A patch of protein surface that mixes oily side chains with charged ones poses two problems at once: a binder must cover the nonpolar atoms closely while leaving the charges either paired or in water. The site considered here, on a VapC family toxin from a type II toxin-antitoxin system of Alphaproteobacteria, is such a patch, and it is mostly helical. All structures described are models of the two proteins together, and all outcomes are predictions drawn from them, not measurements.

The target sequence is: MRYLLDTHTLVWWLLDDIRLSHKARAAIADADNEILASAVSAFEVTMKHRLGKWPEAQPICAGFIKLITNERFGLLSIQTLHALQAGRLAGEHKDPFDRLLAAQAIHEDLIIVSTGSVFDTFGVQRLW

The starting design, an 84-residue minibinder, is: MSEEEKEKIKRLIEELGKLMLDLSDEELVKLLEAVEEKIAKIEGEAPGAIALLLARFAKRVAEGKETPESKKKLVKQLLEILES

Predicted complex (target, then binder):
């Protein structure tokens, strides 16, 4: 299976955080699964840390690329088509990070690993 | 990261490797936290990643989740990150 981690799921995996569900942990730990981390998450963690809104993410900001590579996760770039689709998604949800992740999941045919039910409303398959 | 800082990190990782199998879990947690604190002061992708992995490993050692095999694997993993 091919999974895209939302930003909180990625951070919780890297920190070994108890908030990561049993299903999410099993899917990420399974070597037969392809796990992707998005450039959207790189932007989200670094921006929120800079703004003082996510202090526990500081070590992830410091070593993001090396941490993702060490986990053997794929790094997913933001394509113009992802950005276009993110702007076009129906619904009132305003979070640009969620919209970009949903667009990537749709265009790249990925299941998103997230506690956020908003992805269901965007028509994205979600694991939690 | 300067070459001097890289060499300092390498020495800290190697010293950790020499000691970790002979320490109790309680002693190992303290060593891992001390090494993490020193490396966290160094700017860069590799020191940042290494510091996080040391902190995560210390938490897992405190929880009884690590083995002699995983301890040996940690040192190799950290050196690979440093040299990559």
């Amino acid at each position: 299976m091919r999974y895209l981690l939302d930003t909180h799921t990625l951070v919780w995996w890297l920190l070994d955080d108890i908030r990561l569900s049993h299903k999410a942990r099993a899917a990420i730990a399974d070597a037969d699964n392809e796990i992707l981390a998005s450039a959207v998450s790189a932007f989200e963690v670094t921006m929120k840390h800079r703004l003082g809104k996510w202090p526990e993410a500081q070590p992830i900001c410091a070593g993001f690329i090396k941490l993702i590579t060490n986990e053997r996760f794929g790094l997913l770039s933001i394509q113009t088509l992802h950005a276009l689709q993110a702007g076009r998604l129906a619904g009132e949800h305003k979070d640009p990070f969620d919209r970009l992740l949903a667009a990537q999941a749709i265009h790249e045919d990925l299941i998103i690993v997230s506690t956020g039910s908003v992805f269901d409303t965007f028509g994205v398959q979600r694991l939690w | 990261m300067s070459e001097e800082e890289k060499e300092k990190i390498k020495r800290l990782i190697e010293e950790l490797g020499k000691l970790m199998l002979d320490l109790s879990d309680e002693e190992l947690v303290k060593l891992l936290e001390a090494v993490e604190e020193k490396i966290a002061k160094i700017e860069g992708e590799a020191p940042g990643a290494i510091a996080l992995l040391l902190a995560r490993f210390a938490k897992r050692v405190a929880e009884g989740k690590e083995t002699p095999e995983s301890k040996k694997k940690l040192v190799k993993q950290l050196l690979e990150i440093l040299e990559s």

The target offers nonpolar residues such as L15, P59, I60 and L67, alongside polar or charged ones such as D16, K66, N70, E71 and R72. The binder faces them mainly with helices 3 and 4. Target residues are always identified as such below, and all others belong to the binder. Each mutant is made from the running best, initially the starting design, and compared with it.

The first mutant combines R60V and S84K. R60, in helix 3, forms a salt bridge with target D16, while S84, at the end of the chain, hydrogen bonds to target K66. The pair is predicted to destabilize the complex greatly, and no reliable pose emerges. Valine cannot keep the salt bridge, and the new lysine may repel target K66, but the two effects cannot be separated.

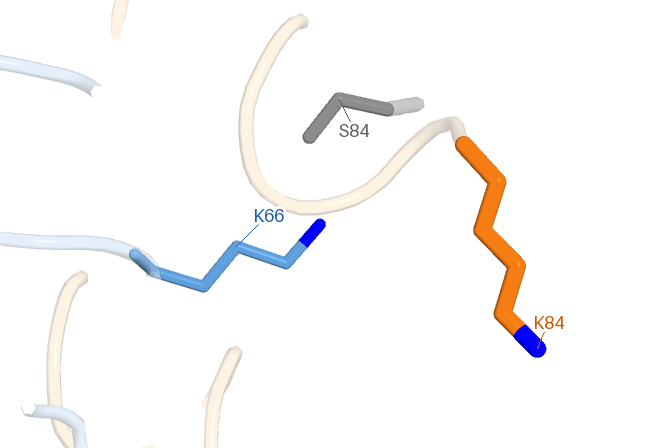
The S84K mutation is shown near target K66, with the old side chain in gray, the new one in orange and target residues in blue. The close-ups each come from a single predicted structure, whose polar contacts are dashed; the text counts only contacts that most of the models share.

R60E changes only the arginine that pairs with target D16. This mutant ranks lower, and its placement on the target is uncertain. Losing arginine's guanidinium group probably matters, and a carboxylate facing an aspartate may add repulsion.

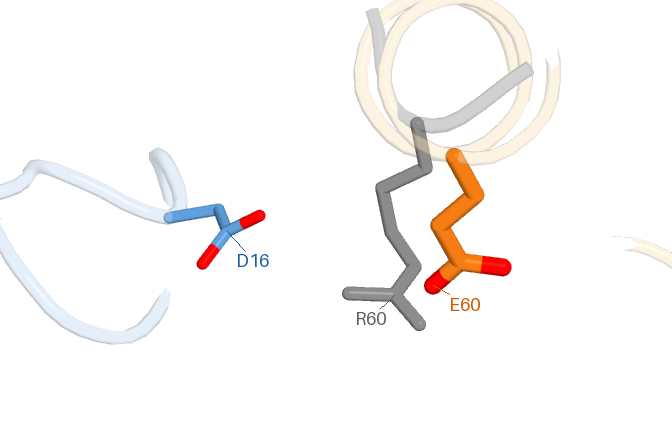
R60E is shown with target D16.

A46S adds a hydroxyl to a helix 3 alanine that rests against target K66. The mutation is computed to be favorable and enters the running best. S46 itself has no lasting target contact, but the binder shifts: A49 meets target A62, L53 meets target N70 and R56 meets target W13, while E45 loses contacts with target G63 and K66. The benefit may come from this resettling of the helix, a reminder that a mutation can act through its neighbors.

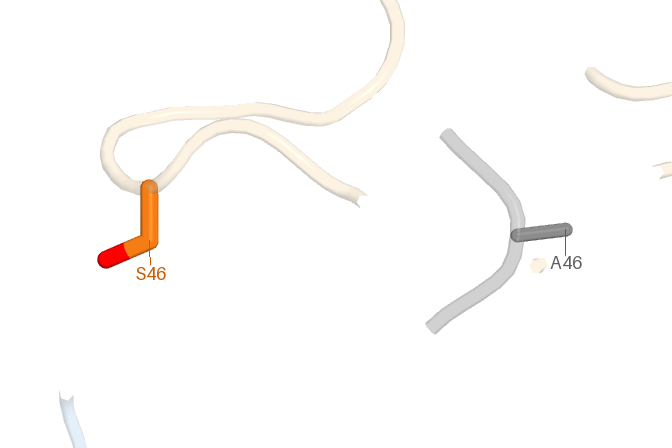
A46S is shown with the old binder laid onto the new pose and no target residue near enough to draw.

E66D shortens a loop glutamate that forms a salt bridge with target R72. The mutant ranks far lower and has no dependable pose. Since the charge is unchanged, reach is the likely issue: aspartate is one methylene shorter and may not span the gap to the arginine.

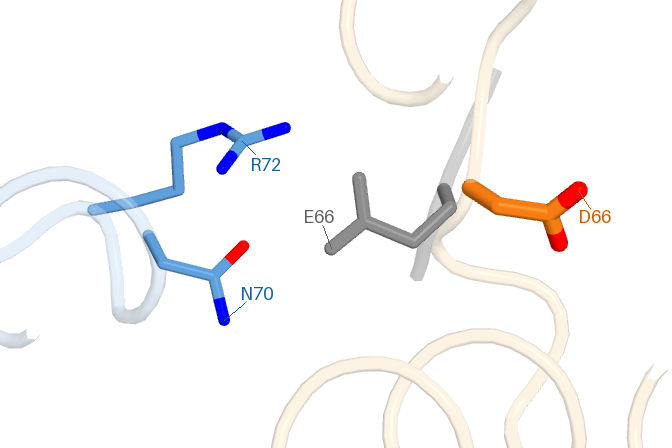
E66D is laid onto the earlier design's pose, beside target N70 and R72.

R60K exchanges one positive side chain for another. In the running best, R60 hydrogen bonds to the backbone of target N70 and E71 and lies against the latter, close to the like charge of target R72. The mutation is computed to be strongly unfavorable, leaving the binding geometry unresolved. Positive charge alone seems insufficient. Arginine's flat guanidinium donates hydrogen bonds across a broad edge, which lysine's single amine cannot reproduce.

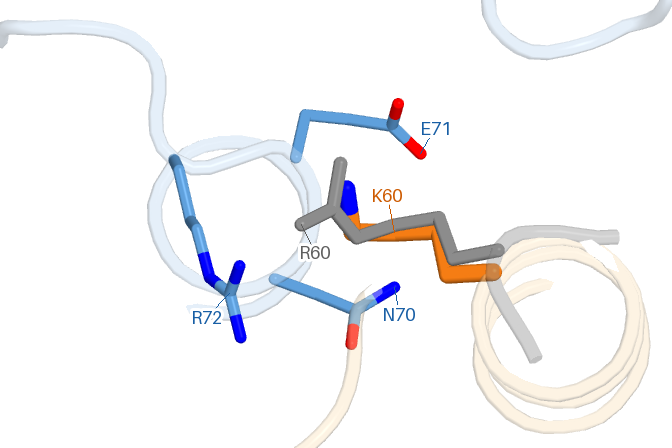
R60K is shown with target N70, E71 and R72.

L53E puts an acid in place of a helix 3 leucine that contacts target L67 and N70. It is predicted to destabilize the complex severely, and the model cannot place the binder with confidence. A carboxylate pressed against target L67 would shed water without gaining a partner, which probably compounds the loss of leucine-to-leucine packing.

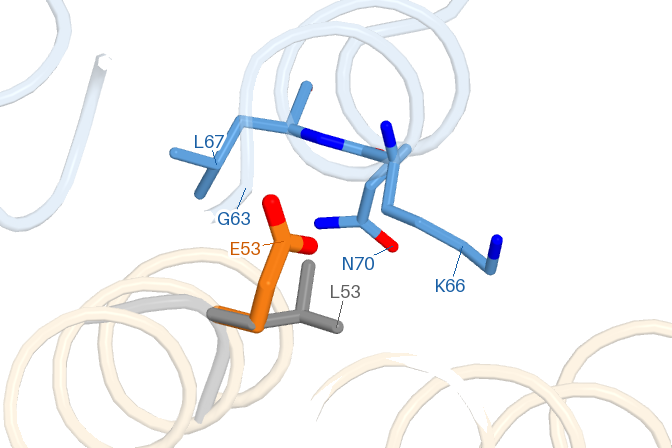
L53E is laid onto the earlier design's pose, among target G63, K66, L67 and N70.

The next mutant pairs L19K with G48A. L19, in helix 1, has no regular contact with the target, and G48, in helix 3, only grazes target Q58 and P59. The mutant ranks higher, and both mutations are carried forward. K19 stays out of the interface, while A48 sits against target A62. In the shifted pose, S46 hydrogen bonds to target K66, L52 reaches target I60 and A49 trades target A62 for target L67, although L53 and R56 leave target N70 and W13, respectively. Alanine could plausibly fill a small gap and steady the helix better than glycine, but neither mutation is tested alone, so the credit belongs to the pair.

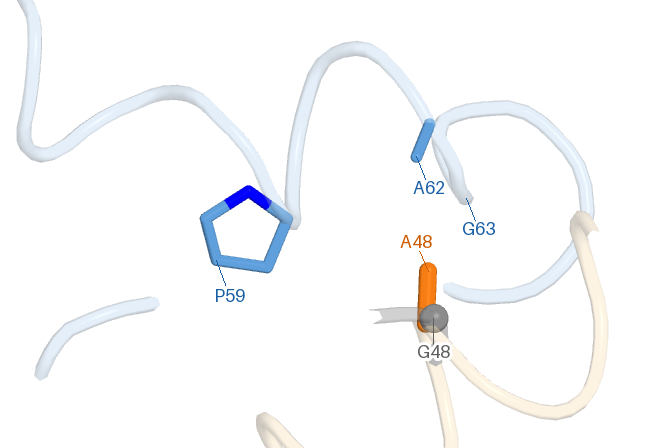
G48A is shown near target P59, A62 and G63, with the old binder laid onto the new pose.

I81Y replaces a helix 4 isoleucine that leans on target K66 and N70. The mutation is computed to be highly unfavorable, with no trustworthy pose. Isoleucine can lie compactly along the hydrocarbon stem of a lysine, whereas tyrosine's long, rigid ring may not fit the same space.

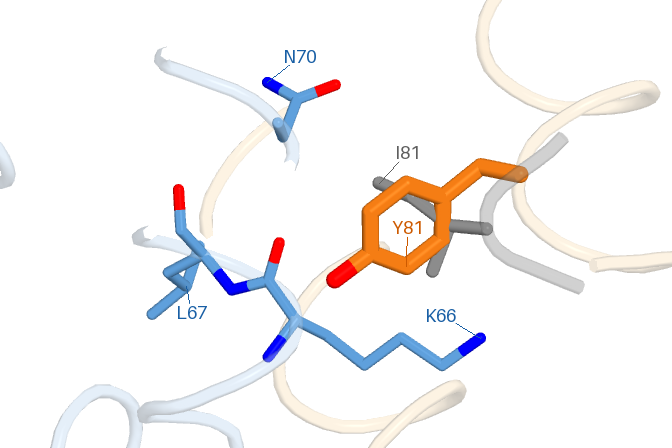
I81Y is shown with target K66, L67 and N70.

E45V alters a helix 3 glutamate that lies against target K66. This mutant ranks far lower. V45 contacts target Q58 and A62 instead, and the binder moves, breaking the hydrogen bond from S46 to target K66 and parting A48 from target A62 and A49 from target L67. New packing by A49 and L53 apparently does not compensate. Removing a negative charge near the target lysine may contribute, as may valine's poor fit to helical backbones.

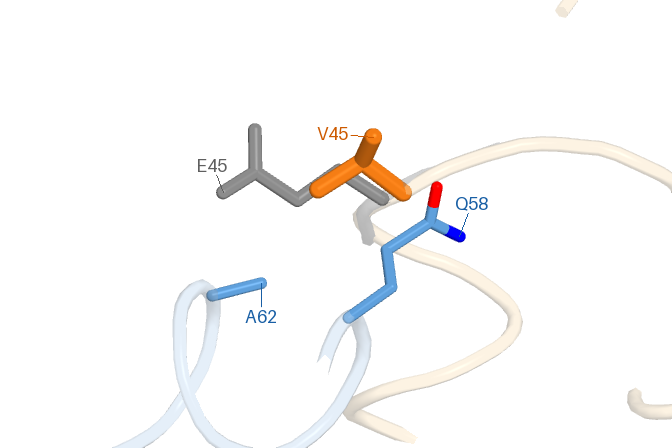
E45V is shown near target Q58 and A62, with the old binder laid onto the new pose.

L52W enlarges the helix 3 leucine nestled among target L15, P59, I60 and L67. It is predicted to destabilize the complex greatly, and no convincing pose is found. Both side chains are hydrophobic, so shape is the likely cause: the bulky indole may hold the helix away from a surface that leucine fits closely.

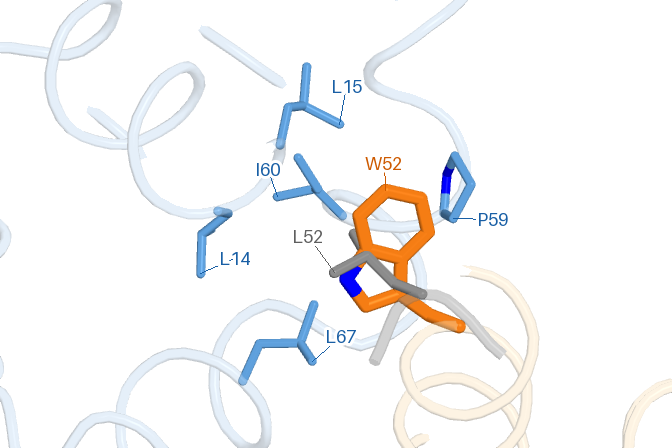
L52W is shown among target L14, L15, P59, I60 and L67.

P68S replaces a helix 4 proline that makes no consistent contact with the target. The mutant ranks about the same, and the running best keeps its proline. Serine does not engage the target either, which probably explains the indifference.

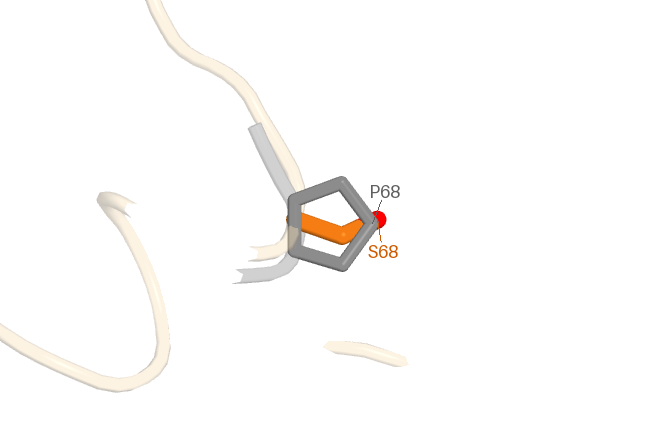
P68S is shown with no target residue close enough to draw.

L74F introduces an aromatic ring in helix 4, where the leucine has no steady partner on the target. It is predicted to stabilize the complex and joins the running best. F74 only brushes target N70, but the pose changes. E45 now meets target Q58, A48 moves from target A62 to target P59, and A49 moves from target L67 to target A62, while S46 loses its hydrogen bond to target K66. So light a touch hardly explains the gain, and the ring may act by adjusting how the binder's helices sit.

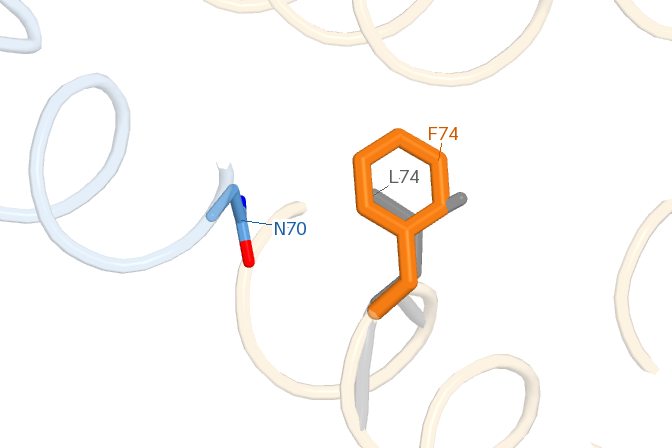
L74F is shown beside target N70, with the old binder laid onto the new pose.

F74M swaps that ring, with its glancing contact to target N70, for a flexible chain. The mutation is computed to be unfavorable. M74, L53 and R60 all pack against target N70, and A49 reaches target P59, but Q77 loses its hydrogen bond to target N70. That bond or the ring's rigidity may be worth more than the added packing. More contact does not automatically make a better design.

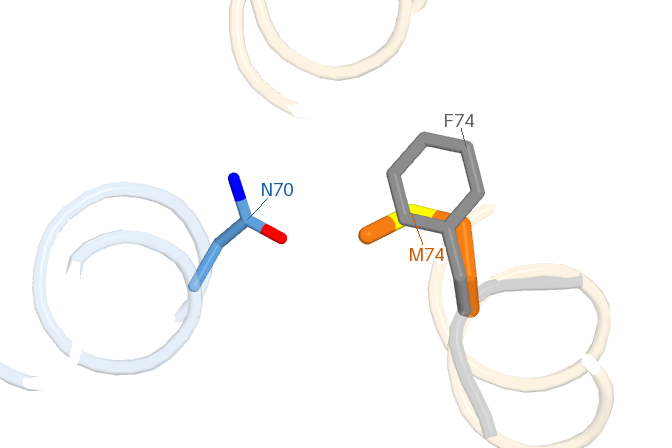
F74M is shown with target N70.

Q77E gives a negative charge to the helix 4 glutamine that rests on target K66 and hydrogen bonds to target N70. The change is computed to be roughly neutral and is not kept. E77 preserves both interactions, and L53 gains contact with target N70. The two side chains have similar length and both accept hydrogen bonds, which seems to matter more here than charge.

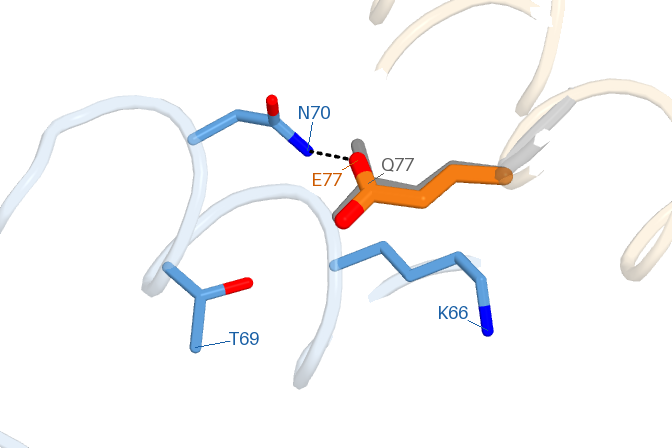
Q77E is shown with target K66, T69 and N70.

G44Y places a large side chain on a loop glycine that lightly touches target Q58. The mutant ranks far lower. Y44 finds no stable target contact, and E45 loses target Q58, although L53 gains target N70. These modest changes do not explain so large a drop. Perhaps the loop leading into helix 3 needs backbone angles that glycine adopts easily.

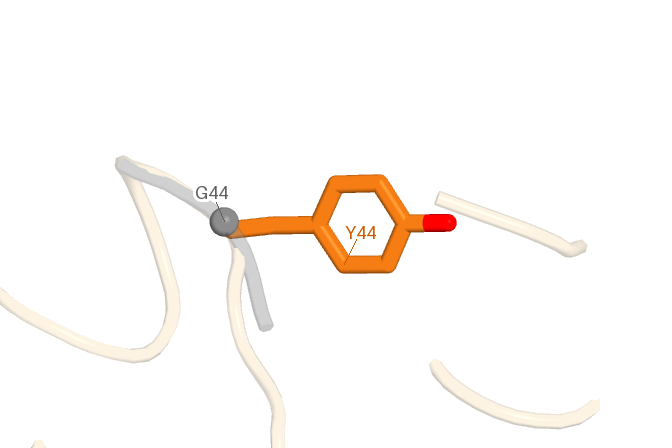
G44Y is shown without target residues, none being near enough to draw.

R60T shortens the arginine that now hydrogen bonds to the backbone of target N70 and lies along target E71, near target R72. It is predicted to destabilize the complex markedly. T60 merely skims target D16, and the binder shifts, with E45 and S46 returning to target K66 and A48 to target A62. Threonine presumably cannot reach the target backbone. Together with the other mutations here, this suggests a need for both arginine's length and its head group.

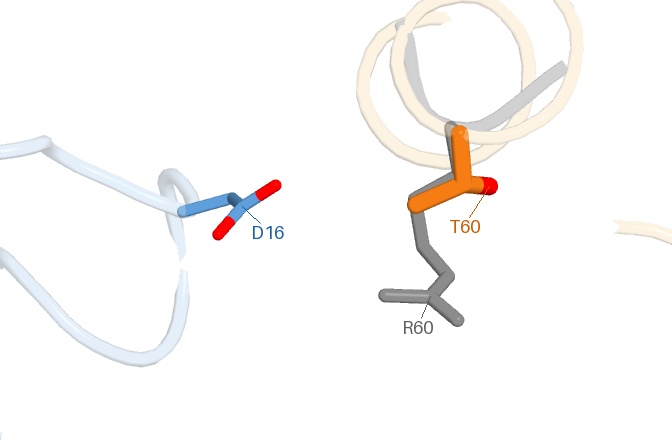
R60T is shown near target D16, with the old binder laid onto the new pose.

A48V adds two methyl groups to the alanine that sits against target P59. The mutation is computed to be very unfavorable, and the binder's position becomes uncertain. The two helices probably approach too closely here for a branched side chain, and valine also favors helices less than alanine does.

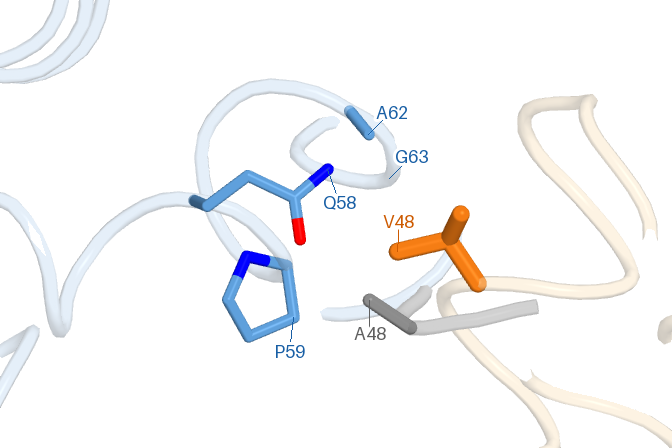
A48V is shown with target Q58, P59, A62 and G63.

L52I moves the branch point of the leucine that contacts target L15, P59 and L67. This mutant ranks far lower. I52 touches the same residues, while L53 trades target K66 for target N70 and R56 gains packing on target E71. The contacts alone do not account for the loss. As with tryptophan, shape is the likely issue, since branching next to the backbone may spoil the fit or strain the helix.

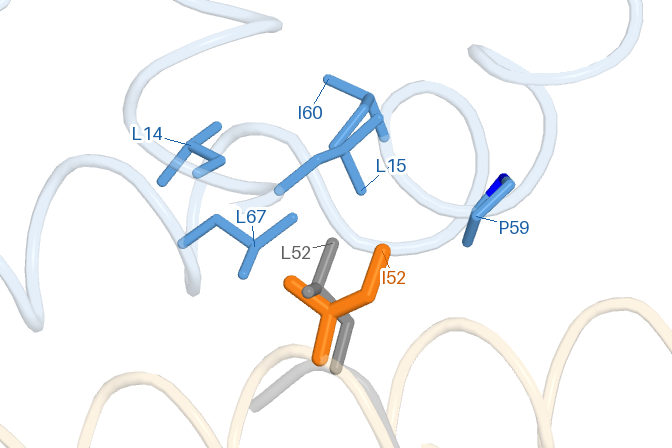
L52I is shown among target L14, L15, P59, I60 and L67.

The best design overall carries L19K, A46S, G48A and L74F. It ranks far higher than the start, and its interface is predicted with confidence.

Its sequence is: MSEEEKEKIKRLIEELGKKMLDLSDEELVKLLEAVEEKIAKIEGESPAAIALLLARFAKRVAEGKETPESKKKFVKQLLEILES

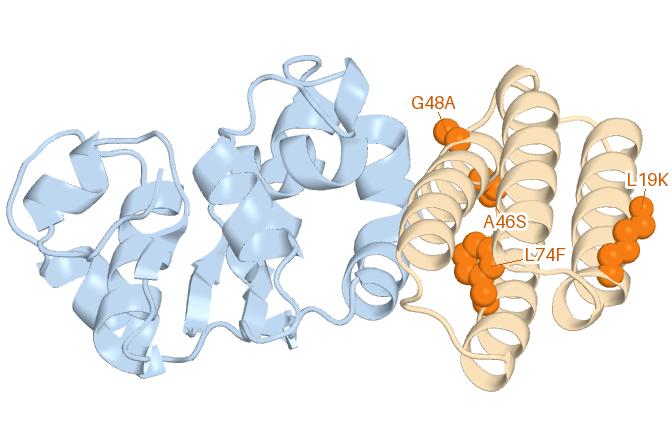
The whole final complex is shown with the target in pale blue, the binder in pale orange and the side chains that differ from the start as orange spheres.

Against this target, the predictions favor a closely fitted helix 3 with a nonpolar center. Leucine at 52 covers target L15, P59 and L67, leucine at 53 lies on target K66 and L67, and small alanines at 48 and 49 meet target P59 and A62. Around that center they favor long polar side chains: arginine at 60 for the backbone of target N70, glutamate at 66 for target R72, and glutamate at 45 beside target Q58. The final model also has salt bridges from R56 to target E71, K59 to target D16 and E80 to target K66, though no mutant tests them. On helix 4, the preferred residues are phenylalanine at 74, isoleucine at 81 against target K66, and either glutamine or glutamate at 77 to hydrogen bond with target N70.

The predictions disfavor added bulk at 44, 48, 52 and 81, a negative charge at 53, and valine at 45. They also warn against treating similar residues as interchangeable: lysine at 60, aspartate at 66 and isoleucine at 52 each keep the general chemistry while changing reach or shape, and each is computed to be strongly unfavorable.